# An antibody Fv against a YdeI/OmpD-like protein

The starting design is an antibody Fv that lies across a mostly helical face of the bacteriocin resistance YdeI/OmpD-like protein from Paenisporosarcina. All structures and binding effects here are computed, and none has been tested experimentally.

Target sequence: MKRKTSVNCQVAPDNYVITEEIREIFERESVLLMFVNLPTGYQKQYLEWLLSAKRQETRDKRLVEAVYKLRAGFRQPYGK

Starting design: VH: QVQLQQSGAELVKPGASVKLSCKASGYTFTRYAINWVRQRPEQGLEWIGWIIPNNGNTQYNEKFKGKATLTTDTSSSTAYMQLSRLTSEDSAVYFCARGDPQGGFDYWGQGTLVTVSA VL: DIVMTQSPATLSVTPGDRVSLSCRASQSVRTILHWYQQKSHESPRLLIKYASESLSGIPSRFSGSGSGSDFTLSINSVEPEDVGVYYCQNLYSSTWTFGAGTKLELK

The predicted pose of the binder on its target:
């Protein structure tokens, strides 16, 4: 489902769509609703961070950290 | 140095409640979850639940729902666990542990012994 | 729920032995598996995180391996101070579960 159309200057999400793997993990950890209710730009930041990791070990660690940040109410994956 | 200092031993009667404390120092309290772990005599470790001081969110092991209630006071960097309706099966050492966002329980309190005796 | 199964329950060793402790998960936990040591009358101590990552302050004789559902903690030359109980822990699922532990004792 595409939700990227916008008339303003914001960068629309391209191929940073939530993968089935990430969706299943976020659903299992009860953070999917938190994620999908983020503004699209913040969703993109999380997906870029998660999907840009080259090694599976790094992706797994980022998934653990993303779940924590979503639970803690942090809108962005970076900082803090 | 990161430290988690737990409150002293408790001796209570069945049916009572107790409130255990875990005072954190040496790090930014709001950045890490606090986990609680039970260890009954000569038994293994049982995860009770976590609390995230930043927003107060909690999650409990289903076994402990209704038994344990987790809270924090961010102004004093202290986490609390209230145990209610105690029975002899609740006699145990209770640990608090810091949950590292990058994995694992990296610092542990010294444990609080709770003894429930008629 | 993910069940963590540790074996053996008890391991009797002589100092200098090379030992391996097993942890099996009922379903994949990827590499999100941590090991703890608990000596008598002490709090647990984190030994290995993410199946195989070393930690500062932990003797190099401790190492971890595995991914998915089968994991091993190895001690390449046991010392008398290593007596205690070793727990694996899954942090992947919605509940953080510990194995029942492996007790390491001297013969």
């Amino acid at each position: 489902m595409k939700r990227k159309t916008s008339v303003n200057c914001q960068v629309a999400p391209d191929n940073y769509v939530i993968t089935e793997e990430i969706r299943e993990i976020f659903e299992r950890e009860s953070v999917l609703l938190m994620f999908v209710n983020l503004p699209t730009g913040y969703q993109k930041q999380y997906l870029e961070w998660l999907l840009s990791a080259k090694r599976q070990e790094t992706r797994d660690k980022r998934l653990v950290e993303a779940v924590y940040k979503l639970r803690a109410g942090f809108r962005q994956p970076y900082g803090k | 140095q990161v430290q988690l200092q737990q409150s002293g031993a408790e001796l209570v009667k069945p049916g009572a409640s107790v409130k255990l404390s875990c005072k954190a120092s040496g790090y930014t309290f709001t950045r890490y979850a606090i986990n609680w772990v039970r260890q009954r005599p000569e038994q293994g470790l049982e995860w009770i639940g976590w609390i995230i001081p930043n927003n107060g969110n909690t999650q409990y092991n289903e076994k402990f729902k209704g038994k344990a209630t987790l809270t924090t006071d961010t102004s004093s960097s202290t986490a609390y666990m209230q145990l209610s309706r105690l029975t002899s099966e609740d006699s145990a050492v209770y640990f608090c542990a810091r949950g590292d966002p990058q994995g694992g329980f990296d610092y542990w309190g010294q444990g609080t012994l709770v003894t429930v005796s008629a | 729920d993910i069940v963590m199964t540790q074996s053996p329950a008890t391991l009797s060793v002589t100092p200098g032995d090379r030992v391996s402790l097993s942890c099996r998960a009922s379903q994949s936990v990827r590499t999100i598996l941590h090991w703890y040591q608990q000596k008598s009358h002490e709090s647990p101590r984190l030994l290995i995180k993410y199946a195989s990552e070393s930690l500062s302050g932990i003797p190099s004789r401790f190492s971890g391996s595995g991914s998915g559902s089968d994991f091993t903690l190895s001690i390449n030359s046991v010392e008398p101070e290593d007596v205690g109980v070793y727990y694996c822990q899954n942090l992947y699922s919605s509940t953080w579960t510990f194995g029942a532990g492996t007790k390491l004792e001297l013969k």

Numbering runs sequentially along each chain, and residues without a chain label belong to the target. The heavy chain covers Tyr68, Arg71, Ala72 and the loop residues Phe74 and Lys80. The light chain meets Glu21, Arg28, Glu29, Asp60, Lys61 and Val64. Each trial modifies the incumbent, the best design so far, and is compared with it.

## Trial 1: light-chain Y50L

Light-chain Tyr50, in CDR-L2, rests against Lys61. What does leucine do here?

Prediction: Binding is essentially unchanged, and the incumbent stays. Leucine also contacts Lys61, suggesting that the lysine's hydrocarbon stem needs no aromatic partner.

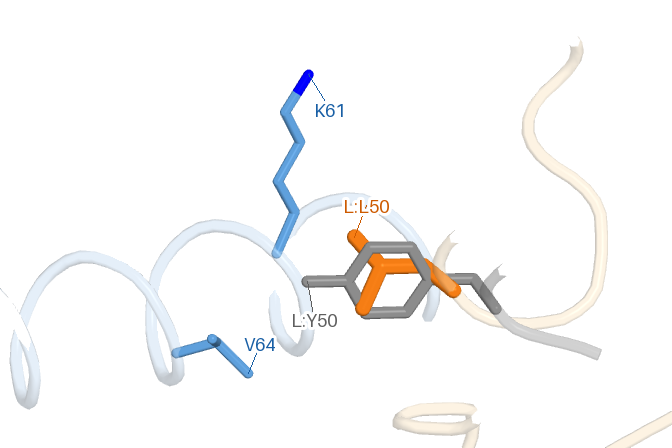
Light-chain Y50L beside Lys61 and Val64, with the old side chain gray, the new orange and target residues blue. In every panel, a dashed line is a polar contact in that particular model; the description keeps to bonds found in a majority of the models.

## Trial 2: heavy-chain A33Q and P101I, light-chain S94N

Heavy-chain Ala33 grazes Tyr68, heavy-chain Pro101 lies against it, and the backbone of light-chain Ser94 hydrogen-bonds to Glu29. How do larger residues fare?

Prediction: The set is predicted to be tolerated, without displacing the incumbent. Glutamine meets Tyr68 and isoleucine spans Glu65, Tyr68 and Lys69, but the Glu29 bond disappears. Gains and losses may cancel.

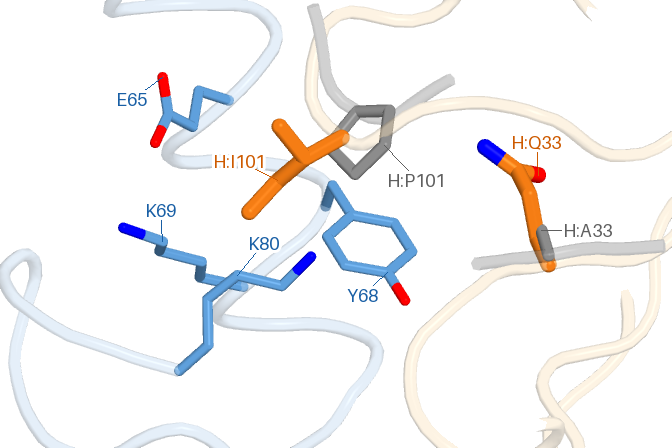
Heavy-chain P101I and A33Q with Glu65, Tyr68, Lys69 and Lys80.

## Trial 3: light-chain R30Q

Light-chain Arg30, in CDR-L1, forms salt bridges with Glu21 and Asp60. What happens with neutral glutamine?

Prediction: Predicted binding is far weaker, and the substitution is dropped. No reliable placement emerges, probably because glutamine cannot supply the charge these acids favor.

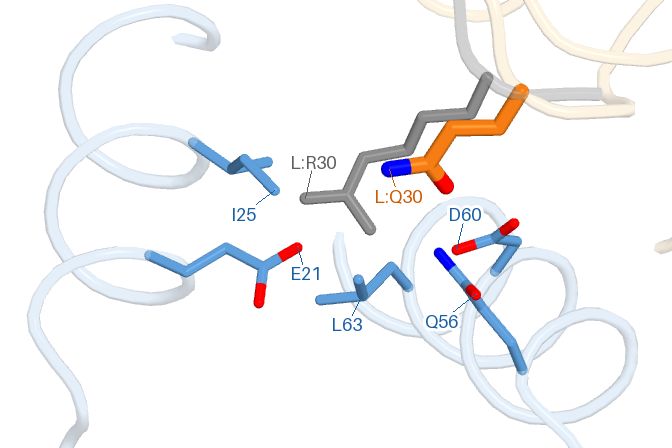
Light-chain R30Q near Glu21, Gln56 and Asp60.

## Trial 4: light-chain T31S

Light-chain Thr31 hydrogen-bonds to Asp60. Does serine, lacking its methyl group, behave differently?

Prediction: Predicted affinity holds level, so the incumbent remains. Serine only brushes Asp60, implying that the hydrogen bond contributes little.

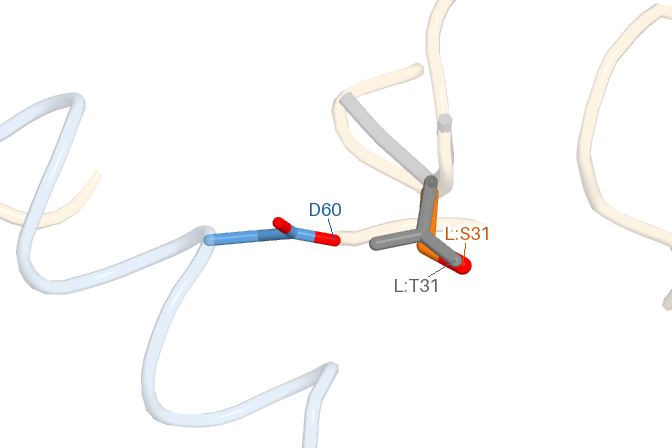
Light-chain T31S beside Asp60.

## Trial 5: light-chain S93E

Light-chain Ser93, in CDR-L3, skims Arg28 and Glu29. What does an acid do between them?

Prediction: Glutamate is predicted to be tolerated but is not adopted. It lies against Arg28 without a salt bridge, and nearby Glu29 may offset any attraction.

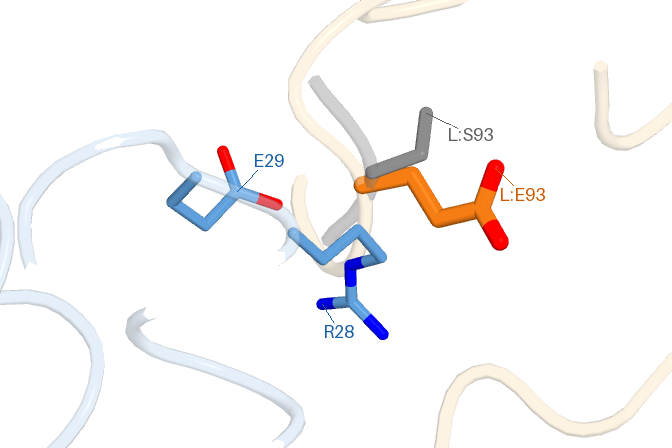
Light-chain S93E with Arg28 and Glu29.

## Trial 6: heavy-chain Q102R, light-chain T31V

Heavy-chain Gln102, in CDR-H3, hardly reaches Glu65, while light-chain Thr31 bonds to Asp60. What follows from adding a charge and removing a hydroxyl?

Prediction: The pair is predicted to strengthen binding and becomes the incumbent. Arginine settles against Glu65, and valine against Glu57 and Lys61. Charge complementarity and nonpolar contact could each help, but their effects are not separated.

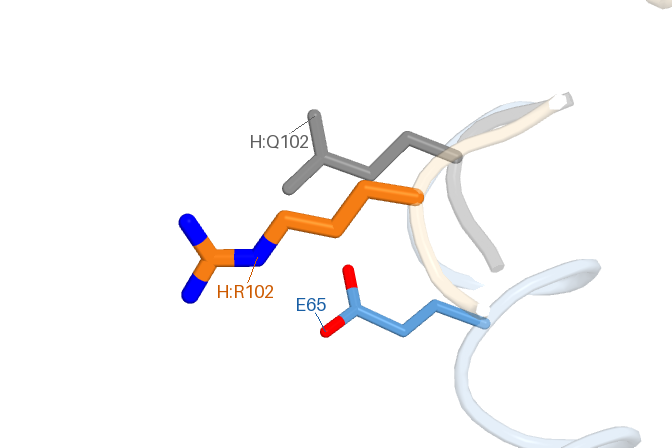
Heavy-chain Q102R beside Glu65.

## Trial 7: light-chain R30E, Y50K and S94H

Light-chain Arg30 pairs with Glu21 and Asp60, light-chain Tyr50 contacts Lys61, and light-chain Ser94 grazes Glu29 and Arg71. How does this redistribution of charge fare?

Prediction: It is predicted to be severely damaging and is discarded. The complex cannot be modeled confidently. Glutamate facing acids and lysine facing Lys61 could both cause repulsion.

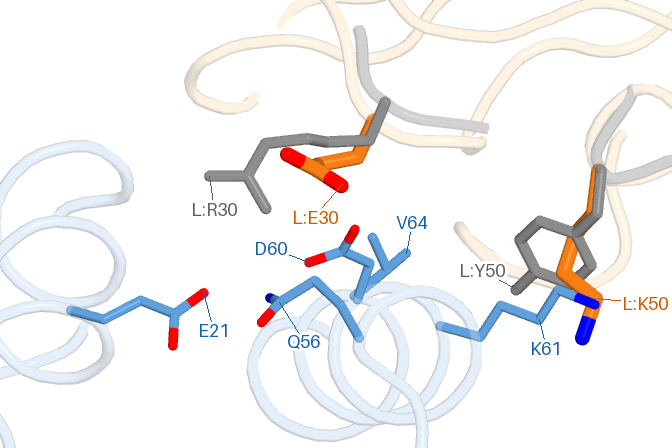
Light-chain R30E and Y50K laid onto the earlier pose, near Glu21, Asp60 and Lys61.

## Trial 8: heavy-chain R31V, light-chain E53T

Heavy-chain Arg31 lies against Phe74 and Lys80, and light-chain Glu53 forms a salt bridge with Lys61. What do short, branched replacements do?

Prediction: Predicted affinity is much lower, leaving the incumbent in place. No dependable pose emerges, and the old contacts do not reveal which substitution is responsible.

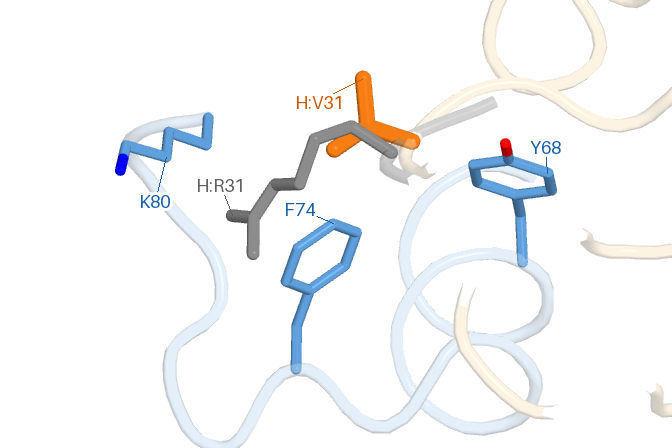
Heavy-chain R31V with Tyr68, Phe74 and Lys80.

## Trial 9: heavy-chain R31N and I52R, light-chain S93I

Heavy-chain Arg31 contacts Phe74 and Lys80, heavy-chain Ile52 in CDR-H2 contacts Arg71 and Ala72, and light-chain Ser93 skims Glu29. What does this combination change?

Prediction: Predicted binding is stronger, and all three substitutions enter the incumbent. The new arginine lies against Ala72 and Phe74 and hydrogen-bonds to the backbones of Ala72 and Lys80, plausibly securing the loop. Asparagine keeps the Lys80 contact, and isoleucine meets Glu29.

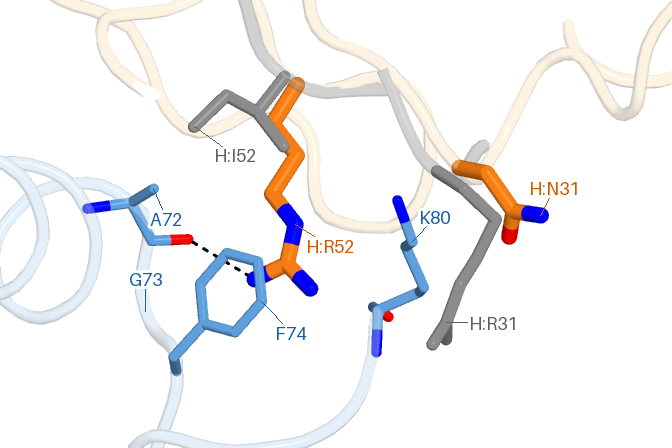
Heavy-chain I52R and R31N near Ala72, Phe74 and Lys80, with the old binder laid onto the new pose.

## Trial 10: heavy-chain R52I

Heavy-chain Arg52 engages Ala72, Phe74 and Lys80. What happens when it alone reverts?

Prediction: The reversion is predicted to weaken binding greatly, so arginine stays. Isoleucine returns to Arg71 and Ala72, but its side chain cannot donate hydrogen bonds. This points to the arginine as a major source of the preceding gain.

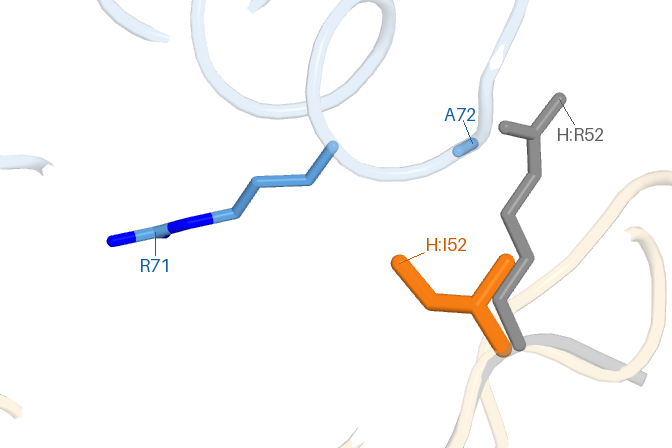
Heavy-chain R52I beside Arg71 and Ala72, with the old binder laid onto the new pose.

## Trial 11: light-chain Y92R and S94N

Light-chain Tyr92 rests against Val64, and light-chain Ser94 hydrogen-bonds to Glu29. How do arginine and asparagine compare?

Prediction: Predicted binding is much weaker, and neither is kept. The placement becomes uncertain. Since the asparagine was tolerated in trial 2, suspicion falls on replacing the ring with a positive charge near Arg28.

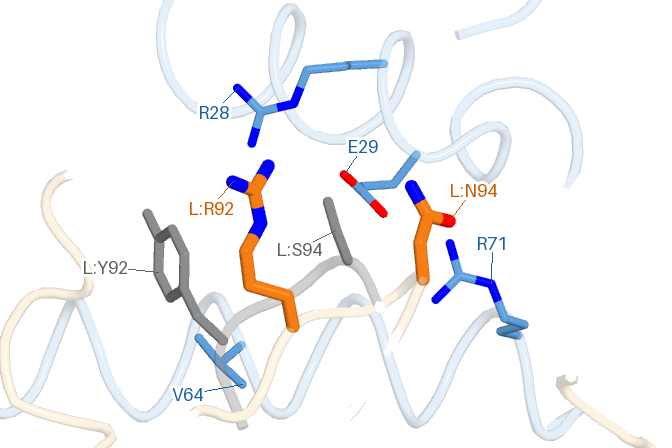
Light-chain Y92R and S94N laid onto the earlier pose, near Arg28, Glu29 and Val64.

## Trial 12: light-chain L91F and Y92K

Light-chain Leu91 just reaches Val64, which light-chain Tyr92 contacts more fully. What if the ring moves back one position and lysine takes its place?

Prediction: The pair is predicted to be highly damaging and is set aside. No convincing complex forms. A positive charge again replaces the tyrosine, although crowding by phenylalanine could also contribute.

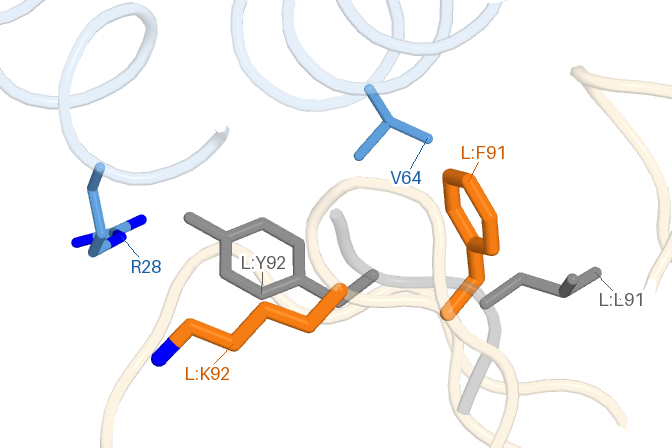
Light-chain L91F and Y92K with Arg28 and Val64.

## Trial 13: heavy-chain W50V and R52S, light-chain I93V

Heavy-chain Trp50 covers Tyr68, Arg71 and Ala72, heavy-chain Arg52 engages the adjoining loop, and light-chain Ile93 contacts Glu29. What does shrinking them all do?

Prediction: Predicted affinity is about the same, and the incumbent stands. The valines make only glancing contact, while serine touches Ala72. The pose shifts, and heavy-chain Ala33 and Asn54 gain hydrogen bonds to Tyr68 and Ala72 respectively, perhaps compensating for the lost arginine.

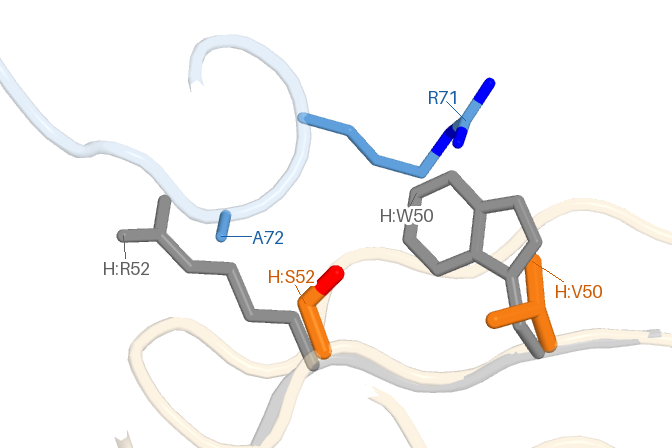
Heavy-chain R52S and W50V near Arg71 and Ala72, with the old binder laid onto the new pose.

## Trial 14: light-chain I93S

Light-chain Ile93 lies against Glu29. What does restoring serine do?

Prediction: Serine is predicted to be advantageous and joins the incumbent. It scarcely touches Glu29, but light-chain Ser94 gains a backbone hydrogen bond there, light-chain Tyr92 meets Arg28, and heavy-chain Arg52 trades its Ala72 bond for one to Tyr68. A polar residue probably suits this charged patch better.

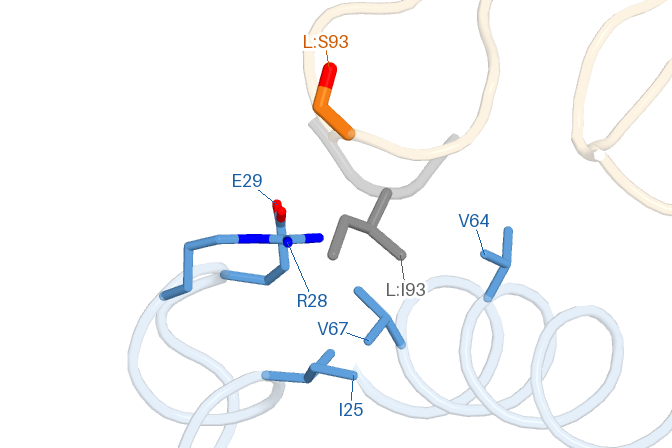
Light-chain I93S with Ile25, Arg28 and Glu29.

## Trial 15: heavy-chain P101L, light-chain E53Q and Y92F

Heavy-chain Pro101 contacts Val64 and Tyr68, light-chain Glu53 pairs with Lys61, and light-chain Tyr92 contacts Arg28 and Val64. How does this less polar set fare?

Prediction: Predicted binding scarcely changes, so the incumbent continues. Leucine adds contact with Glu65, phenylalanine retains Val64, and glutamine has no lasting partner. The salt bridge and tyrosine hydroxyl appear dispensable in this combination.

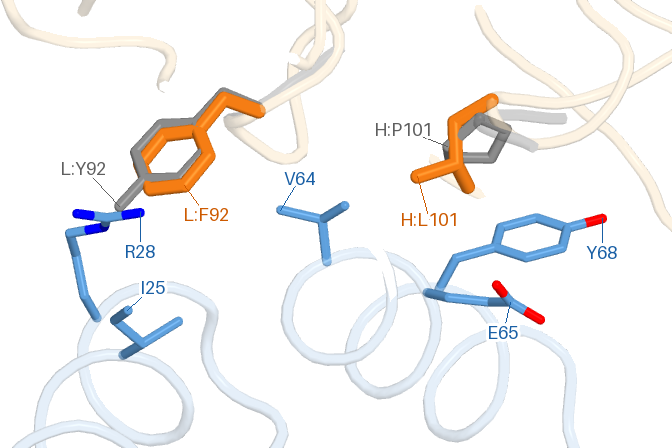
Light-chain Y92F and heavy-chain P101L with Arg28, Val64, Glu65 and Tyr68.

## Trial 16: heavy-chain R52K and N55E

Heavy-chain Arg52 hydrogen-bonds to Tyr68 and the Lys80 backbone, and heavy-chain Asn55 to the Ala72 backbone. What do lysine and glutamate do here?

Prediction: Predicted affinity is lower, and both are rejected. Lysine still touches Ala72 and Phe74, while glutamate only grazes Ala72. Neither keeps the hydrogen bonds, which may explain the decline.

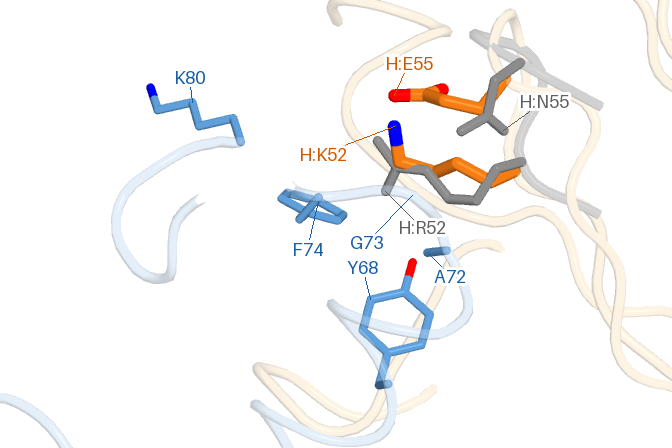
Heavy-chain R52K and N55E with Tyr68, Ala72, Phe74 and Lys80.

## Trial 17: heavy-chain A33M and T58Y, light-chain I32F

Heavy-chain Ala33 and Thr58 brush Tyr68 and Arg71 respectively, and light-chain Ile32 sits against Lys61 and Val64. What does extra bulk do?

Prediction: The set is predicted to weaken binding sharply and is not kept. No trustworthy pose results. Crowding is plausible, but its source is unresolved.

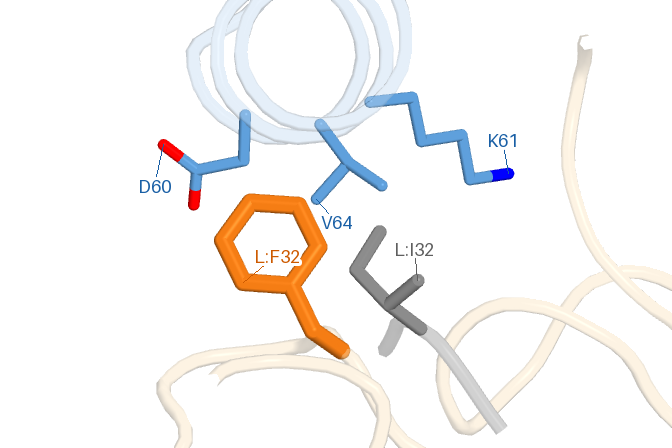
Light-chain I32F with Asp60, Lys61 and Val64.

## What the target favors

The best design comes from trial 14 and carries heavy-chain R31N, I52R and Q102R with light-chain T31V. Its interface is confidently modeled, and its predicted binding is far stronger than the starting design's.

Final design: VH: QVQLQQSGAELVKPGASVKLSCKASGYTFTNYAINWVRQRPEQGLEWIGWIRPNNGNTQYNEKFKGKATLTTDTSSSTAYMQLSRLTSEDSAVYFCARGDPRGGFDYWGQGTLVTVSA VL: DIVMTQSPATLSVTPGDRVSLSCRASQSVRVILHWYQQKSHESPRLLIKYASESLSGIPSRFSGSGSGSDFTLSINSVEPEDVGVYYCQNLYSSTWTFGAGTKLELK

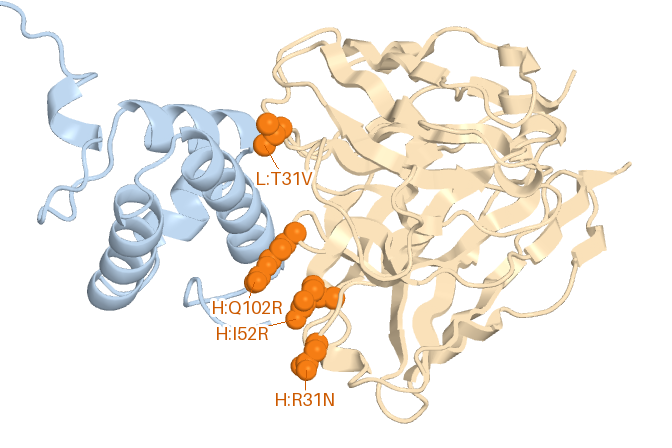
The final complex, with the target pale blue, the binder pale orange and side chains differing from the start as orange spheres.

The predictions most clearly favor light-chain Arg30 opposite Asp60 and heavy-chain Arg52 reaching Tyr68, Phe74 and the Lys80 backbone. The latter can give way to serine, though this is seen only with other substitutions and a shifted pose. Heavy-chain Asn55, Asn57 and Gln59 supply hydrogen bonds around Arg71 and Ala72.

Val64, Tyr68 and the stem of Lys61 suit nonpolar partners: light-chain Ile32, an aromatic at light-chain 92, tyrosine or leucine at light-chain 50, and heavy-chain Trp50 and Pro101. Heavy-chain Arg102 and light-chain Val31 are favored as a pair, and light-chain 93 prefers serine to isoleucine.

The predictions argue against removing the positive charge at light-chain 30 or placing isoleucine at heavy-chain 52. Less certainly, because these come from combined substitutions, they disfavor positive charges at light-chain 50 and 92, lost hydrogen-bond donors in CDR-H2, and added bulk at light-chain 32 and 91.